Scientist: The target is a polymer-forming cytoskeletal protein from an Alphaproteobacteria bacterium: MGAPERQKDTRRMLTVGADILLKGEIATCDRLVIEGKVDATLNDVVTVEIAESGSFKGNATIENAEISGLFEGDLVVRGRLVINATGKVRGKITYGEIEIARGGELTGEIKIISAAGTGYQTRGNREKSREEKEKVAA

The starting nanobody, numbered sequentially along its chain, is: QVKLEESGGGLVQAGGSLRLSCAASGSTSSLNIMGWFRQAPGKEREFVADIRLKSGRTYYADSVKGRFTIYRDNYKNTVYLQMNSLKPEDTAVYYCNAFDQEDWEFYWGQGTQVTVSS

Modelled complex:
């Protein structure tokens, strides 16, 4: 019997304070709090909180997010996405569950992970965009 | 393209155990997360568990924590869901799910039925 794969559970926390600009990649982070500006790719980040003063631009794959500031880019939240009253989220957004407070904004291409329509693989042969492009190829 | 194949579902009495398997094939090198969702009749599909393929970190829904264990086979692009102490409330179609970081796409299996009788 395989035991759960348990990382040594050190809470790795990073806070990007107001007036700070961070660019790059953040990975293997348990909790990220953004009060300043982050332009980055987030990989293997568990929880992200964007404060009202904070902004994020880039790509993020996370488990849970609470957004009171600005998010712009590609966002996958596999668990719960919370957009507070001052939060503004724009881009290609995919979530497991969502909560939007009155005043919160969510715009762009928006999908729920769990709503695959018929509930399982219905795609089959969905490379059809190739079959329809044979005349516009350069 | 990634193809996910589930196996291991079936009928079991409450208190019993099952192990689900999901094998990924195709262009799997940029998959970074694999896991399981489930959908009971009349309910929305819900998250169950997932695992980060590089770090091995795991995450569980509260309703299954302590009873279910997700783990991976490092050699075969396969993840497993060991389900212990099963309850009738665990009855659902279980879907394997993978996320490919490079093409930014989700892949789903066809689902496998788990039925827990009281």
């Amino acid at each position: 019997m395989g035991a759960p794969e348990r990382q040594k559970d050190t809470r790795r926390m990073l806070t990007v304070g107001a007036d700070i600009l961070l660019k790059g990649e953040i990975a293997t982070c348990d909790r990220l709090v953004i009060e300043g500006k982050v332009d980055a790719t987030l990989n293997d980040v568990v929880t992200v909180e964007i404060a009202e003063s904070g902004s994020f631009k880039g790509n993020a794959t996370i488990e849970n997010a609470e957004i009171s500031g600005l998010f712009e880019g590609d966002l996958v939240v596999r668990g719960r996405l919370v957009i507070n009253a001052t939060g503004k989220v724009r881009g290609k957004i995919t979530y497991g569950e969502i909560e939007i407070a009155r005043g919160g904004e969510l715009t762009g291409e928006i999908k729920i992970i769990s709503a695959a329509g018929t509930g399982y693989q219905t795609r089959g042969n969905r490379e059809k965009s190739r079959e329809e492009k044979e005349k516009v190829a350069a | 393209q990634v193809k996910l194949e589930e196996s291991g579902g079936g009928l079991v009495q409450a208190g019993g155990s099952l192990r689900l398997s999901c094998a990924a094939s195709g262009s799997t090198s940029s998959l970074n997360i694999m896991g399981w969702f489930r959908q009971a009749p009349g309910k929305e599909r819900e998250f169950v568990a997932d695992i980060r393929l590089k770090s091995g970190r795991t995450y569980y829904a509260d309703s299954v924590k302590g009873r279910f264990t997700i783990y991976r086979d490092n050699y075969k692009n396969t993840v497993y869901l060991q389900m212990n102490s099963l309850k009738p409330e665990d009855t659902a179609v279980y879907y394997c799910n993978a996320f490919d970081q490079e093409d930014w796409e989700f892949y789903w299996g066809q689902g496998t039925q788990v039925t827990v009788s009281s």

All structures and binding effects here are computed, not measured.

What happens with Ser55Glu and Gly56Leu in the binder's CDR2?

Colleague: Ser55 hydrogen-bonds to target Asp44, while Gly56 has no steady contact. The pair is computed to be unfavorable, with no reliable binding pose. Glutamate may be repelled by Asp44, or leucine may restrict a loop that needs glycine's flexibility.

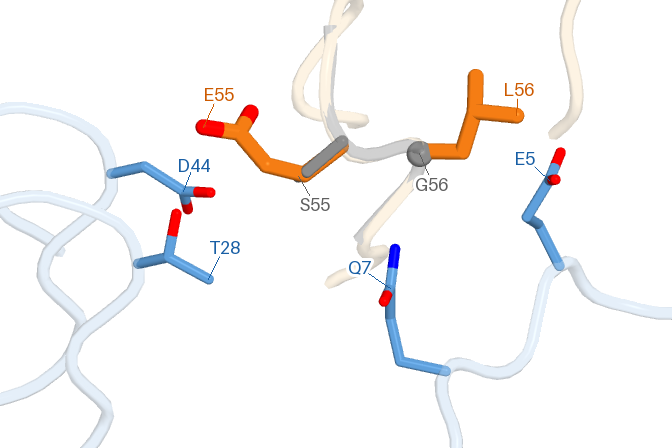
Ser55Glu and Gly56Leu overlaid on the parent pose near Thr28 and Asp44, with old side chains gray, new ones orange and target residues blue. Throughout, dashed lines are the polar contacts of just the one model drawn; the text goes by what most predictions agree on, which may be fewer bonds.

Scientist: What about Gly56Asn with Arg57Val?

Colleague: Gly56's neighbor Arg57 forms a salt bridge with target Asp30. This design is computed to be unfavorable, and its placement is uncertain. Valine cannot keep that charge pairing, though the glycine mutation may also matter.

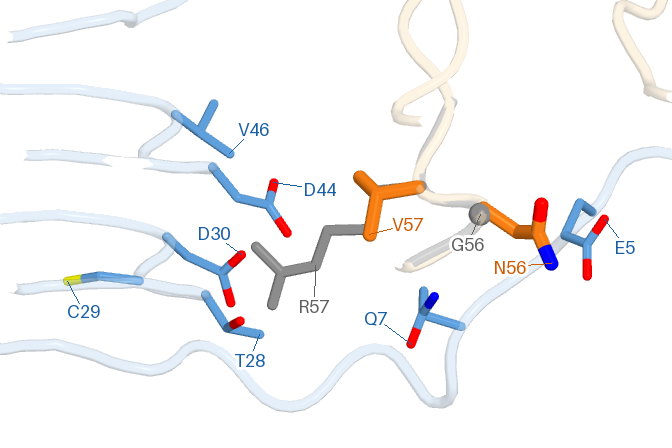
Gly56Asn and Arg57Val overlaid on the parent pose near target Asp30, Asp44 and Val46.

Scientist: And Ile33Lys in CDR1 with Phe106Met in CDR3?

Colleague: Ile33 rests against target Arg78, and Phe106 against Val76, Thr94 and Ile113. Together the mutations are computed to be unfavorable, leaving no dependable pose. Lysine would bring positive charge toward Arg78, and methionine may cover the largely nonpolar patch less well than a ring.

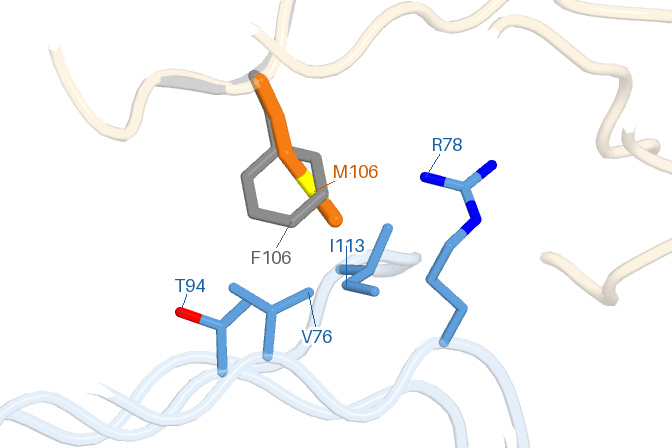
Phe106Met overlaid on the parent pose beside target Val76, Thr94 and Ile113.

Scientist: How do Asp50Gln and Arg52Asn fare in CDR2?

Colleague: Asp50 forms a salt bridge with target Arg78 but lies near the like-charged Glu63. Arg52 pairs with Glu63 and also touches Asp44. The result is computed to be unfavorable, with no convincing complex. Both salt bridges are removed, perhaps with too little packing to compensate.

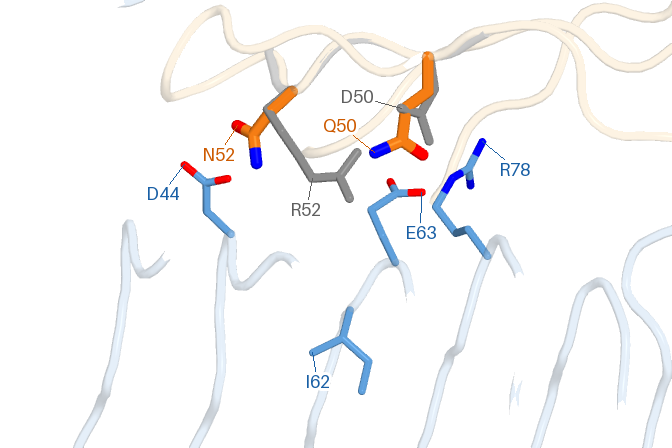
Asp50Gln and Arg52Asn overlaid on the parent pose near target Asp44, Glu63 and Arg78.

Scientist: Suppose Asp50His comes with Phe99Ser?

Colleague: Asp50 has its bridge to target Arg78, and Phe99, in CDR3, lies on target Thr61 and Val76. This pairing is computed to be unfavorable and yields no trustworthy pose. Histidine may fit poorly beside Arg78, and serine offers far less packing surface than phenylalanine.

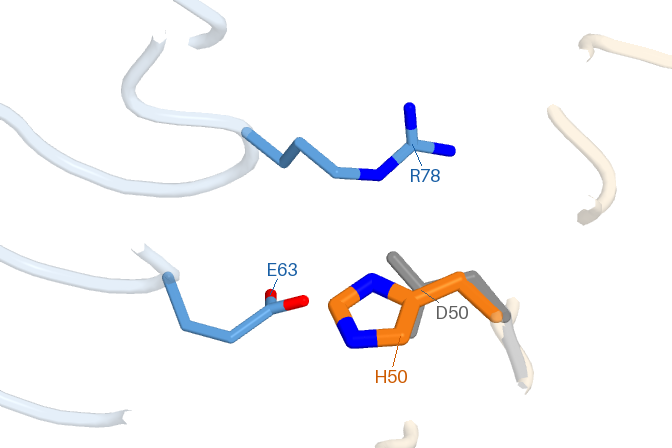
Asp50His overlaid on the parent pose beside target Glu63 and Arg78.

Scientist: What do Gly56Met and Arg57Lys do?

Colleague: Gly56 has no stable partner, and Arg57 pairs with target Asp30. The combination is computed to be unfavorable, without a well-defined pose. Lysine keeps the charge, so arginine's reach and shape may matter, or the loop may need its glycine.

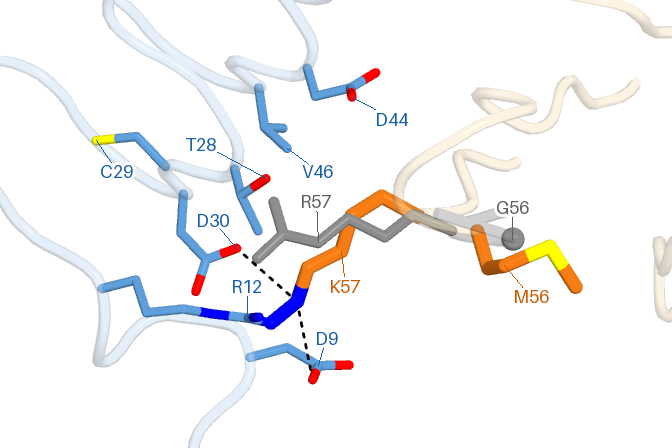
Gly56Met and Arg57Lys near target Arg12, Asp30 and Val46.

Scientist: And Phe99Arg with Phe106Gln?

Colleague: Both rings contact target Val76, with Phe99 also on Thr61, and Phe106 on Thr94 and Ile113. Replacing them is computed to be unfavorable, and the binder finds no clear position. Polar side chains probably suit this surface poorly.

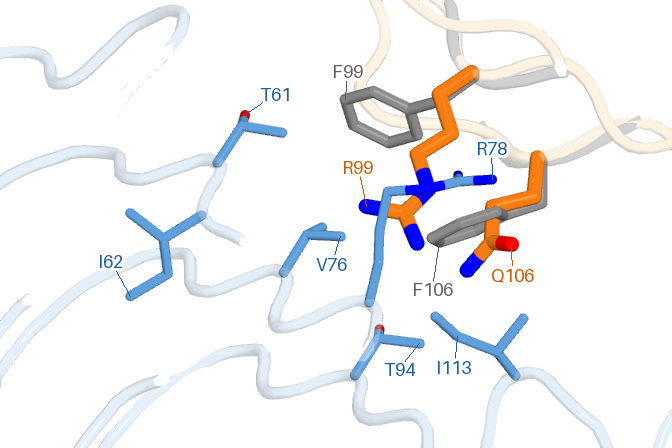
Phe99Arg and Phe106Gln overlaid on the parent pose near target Thr61, Val76 and Ile113.

Scientist: What comes of Thr58Ser and Phe99Gly?

Colleague: Thr58, in CDR2, makes no lasting contact, whereas Phe99 covers target Thr61 and Val76. The design is computed to be unfavorable, again without a reliable pose. Losing the ring seems the likelier cause, although it is not isolated.

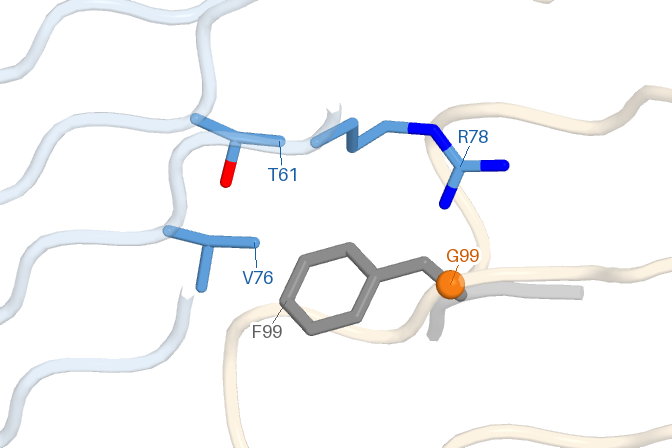
Phe99Gly beside target Thr61, Val76 and Arg78.

Scientist: How about Asn32Leu and Ile33Trp in CDR1?

Colleague: Asn32 only grazes target Thr61, and Ile33 leans on Arg78. These mutations are computed to be strongly favorable, and both enter the parent sequence. Leu32 packs against Thr61, while Trp33 spans Val76 and Arg78. The pose shifts, bringing binder Phe47 onto Arg78 and Trp104 onto Thr61, and binder Glu105 hydrogen-bonds to the backbone of target Thr118. A broad aromatic ring plausibly suits arginine's flat, charged end, but either mutation or the repositioning could contribute.

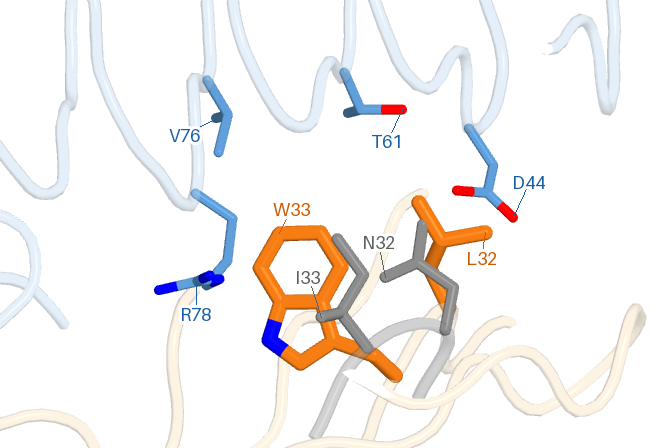
Asn32Leu and Ile33Trp near target Thr61, Val76 and Arg78.

Scientist: From that parent sequence, what about Arg52Trp and Gln101Pro?

Colleague: Arg52 now forms salt bridges with target Asp44 and Glu63, while sitting near the positive Arg78. Gln101, in CDR3, hydrogen-bonds to target Asn43. The pair is computed to be strongly unfavorable, with no credible pose. Those polar links may be missed here, and removing Arg52 could leave binder Asp50 less shielded from Glu63.

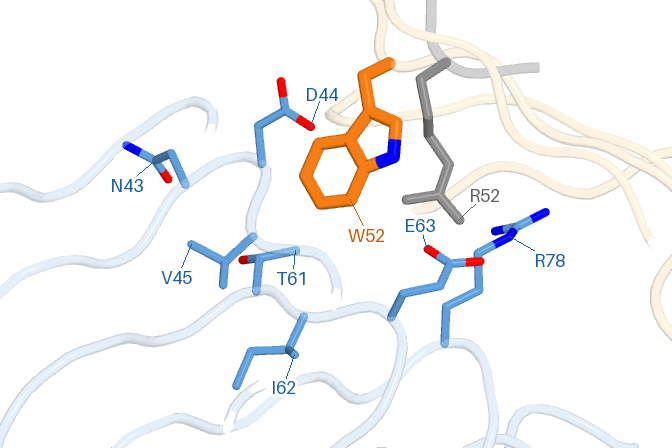
Arg52Trp near target Asp44, Thr61, Glu63 and Arg78.

Scientist: And Arg52Trp with Asp50Thr?

Colleague: Asp50 bridges to target Arg78, and Arg52 to Asp44 and Glu63. This combination is computed to be favorable and becomes the parent sequence. Thr50 packs against Arg78. Trp52 spreads over target Asp44, Thr61, Ile62, Glu63 and Arg78, and hydrogen-bonds to Glu63. Binder Trp33 trades Val76 for Ile113, while the Trp104 contact with Thr61 and the Glu105 bond disappear.

Broad packing seems able to replace the salt bridges. Trp52 may need a neutral neighbor at 50, although the previous design also differed at 101.

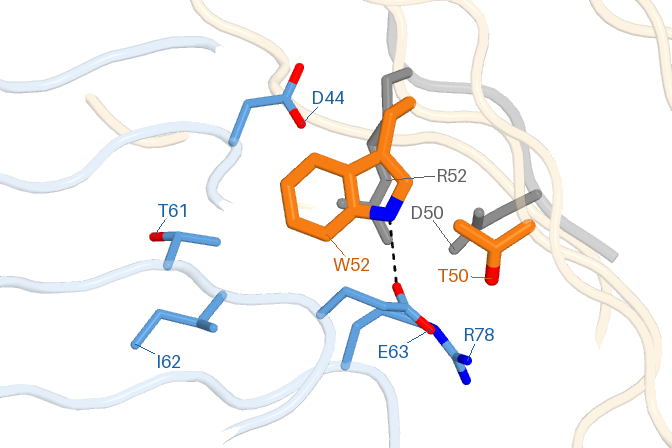
Asp50Thr and Arg52Trp beside target Asp44, Thr61, Ile62, Glu63 and Arg78.

Scientist: What is the effect of Leu32Lys and Tyr59Phe?

Colleague: Leu32 touches target Asn43 and Thr61, and Tyr59, in CDR2, rests on Glu63. The effect is computed to be about neutral, so the parent sequence stays. Lys32 keeps the same partners, and Phe59 retains Glu63 while adding Val46. Neither leucine's shape nor tyrosine's hydroxyl appears essential.

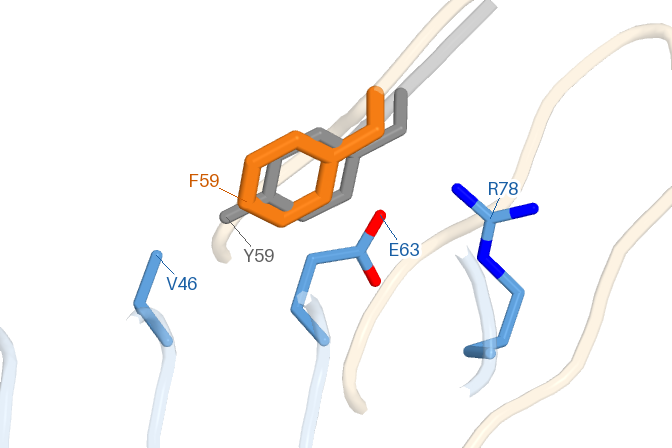
Tyr59Phe beside target Val46, Glu63 and Arg78.

Scientist: What about Thr50Asp with Ser55Asp?

Colleague: Thr50 sits against target Arg78, and Ser55 hydrogen-bonds to Asp44, including a backbone bond. The outcome is computed to be strongly unfavorable, with no dependable complex. Asp55 would face another acid, as glutamate did earlier. The design also recreates the Asp50 and Trp52 combination, so both mutations could contribute.

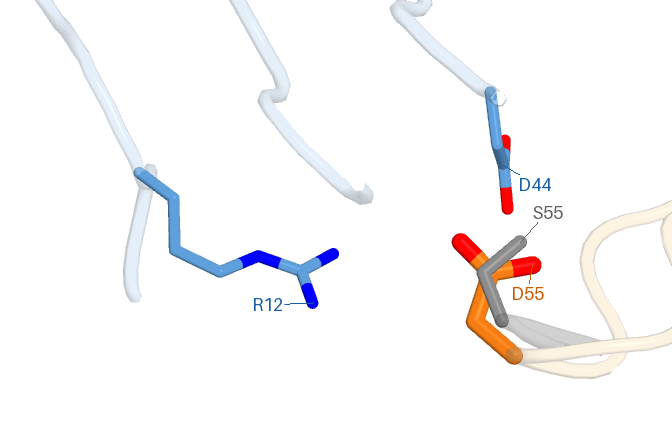
Ser55Asp overlaid on the parent pose near target Arg12 and Asp44.

Scientist: How do Leu32Ala and Gln101Pro turn out?

Colleague: Leu32 contacts target Asn43 and Thr61, and Gln101 hydrogen-bonds to Asn43. Changing both is computed to be favorable, and they pass into the parent sequence. Ala32 only brushes Thr61, and Pro101 scarcely meets Asn43 and Thr61, so the contacts do not explain the gain. Proline might steady CDR3. Its acceptance here suggests that the earlier setback with Gln101Pro depended on the surrounding residues.

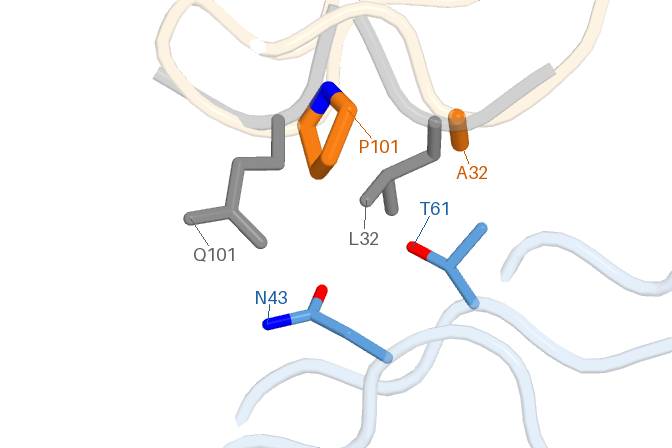
Leu32Ala and Gln101Pro near target Asn43 and Thr61.

Scientist: And Trp104Ile with Phe106Gln in CDR3?

Colleague: Trp104 lies across target Asn59, Asp74, Leu75, Val76 and Lys92, while Phe106 covers Val76, Thr94, Ile113 and Ala116. This design is computed to be strongly unfavorable. The pose moves, leaving Ile104 in faint contact with Lys92, Thr94 and Lys111. Gln106 touches Ile113 and hydrogen-bonds to the Ile112 backbone. In the binder's framework, Phe37 loses target Ile113 and Ser114, and Arg45 loses Ser114. The two rings probably anchor the loop and help seat the framework.

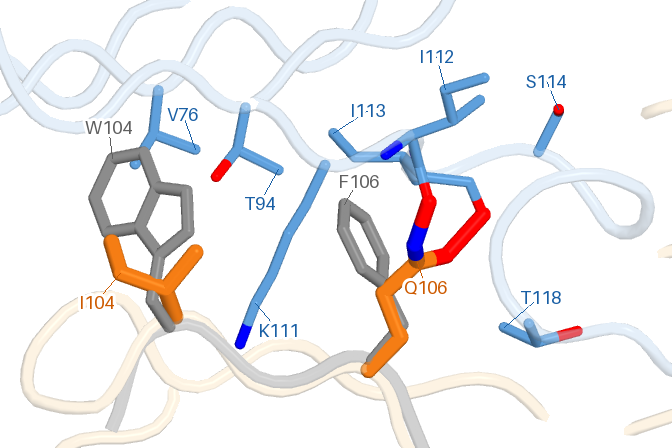
Trp104Ile and Phe106Gln near target Val76, Thr94, Lys111 and Ile113, with the parent binder overlaid on the new pose.

Scientist: What happens with Arg57Lys and Phe106Leu?

Colleague: Arg57 pairs with target Asp30 and touches Val46, despite the nearby positive Arg12. Phe106 occupies the patch around target Val76 and Ile113. Together they are computed to be strongly unfavorable, and no reliable pose emerges. Charge and hydrophobicity are preserved, so shape probably matters at one or both sites.

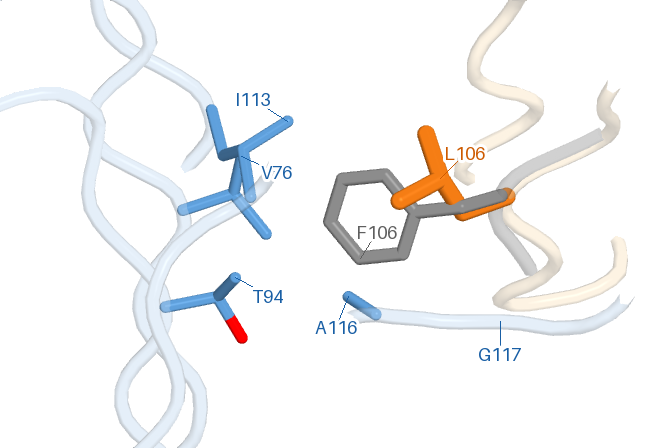
Phe106Leu overlaid on the parent pose near target Val76, Thr94, Ile113 and Ala116.

Scientist: And Ser55Thr with Tyr107Ser?

Colleague: Ser55 hydrogen-bonds to target Asp44, and Tyr107, in CDR3, has no steady partner. The pair is computed to be roughly neutral, leaving the parent sequence unchanged. Thr55 touches target Thr28 in place of Asp44, and Ser107 makes no lasting contact. The bonds to Asp44 therefore seem dispensable, so the acidic replacements may have suffered more from their charge.

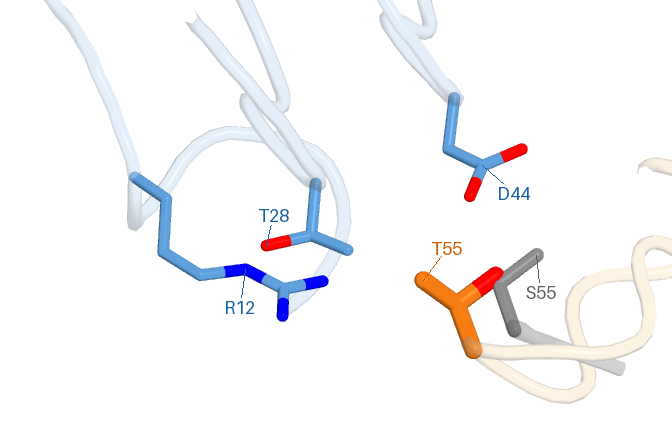
Ser55Thr near target Arg12, Thr28 and Asp44.

Scientist: Which design comes out best overall?

Colleague: The one carrying Asn32Ala, Ile33Trp, Asp50Thr, Arg52Trp and Gln101Pro. It is computed to be far more favorable than the start, with a confidently predicted interface: QVKLEESGGGLVQAGGSLRLSCAASGSTSSLAWMGWFRQAPGKEREFVATIWLKSGRTYYADSVKGRFTIYRDNYKNTVYLQMNSLKPEDTAVYYCNAFDPEDWEFYWGQGTQVTVSS

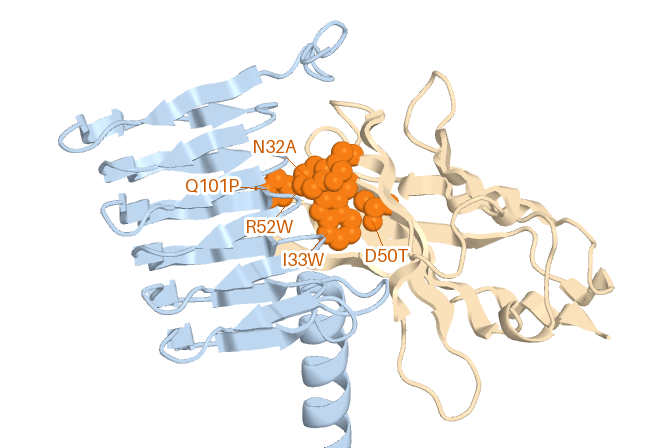
The final complex, with the target pale blue, the binder pale orange and side chains that differ from the start as orange spheres.

Scientist: What does this target want from a binder?

Colleague: The predictions favor broad aromatic coverage. Binder Trp33, Phe47 and Trp52 gather around target Arg78, with Trp52 extending to Asp44 and Glu63 and a small, neutral Thr50 alongside. In CDR3, Phe99, Trp104 and Phe106 cover the strand surface around target Val76. Framework Phe37, Arg45 and Trp108 meet the stretch from target Ile113 to Ala116.

At the edge, they favor keeping Arg57 opposite target Asp30, glycine at 56 and a small, uncharged residue at 55. Ala32 and Pro101 are favored together, while position 59 accepts either tyrosine or phenylalanine.

They disfavor acids at 55, Asp50 alongside Trp52, lysine at 33, and nonaromatic replacements at 99, 104 or 106. Because the mutations come in pairs, each single-position preference remains an inference.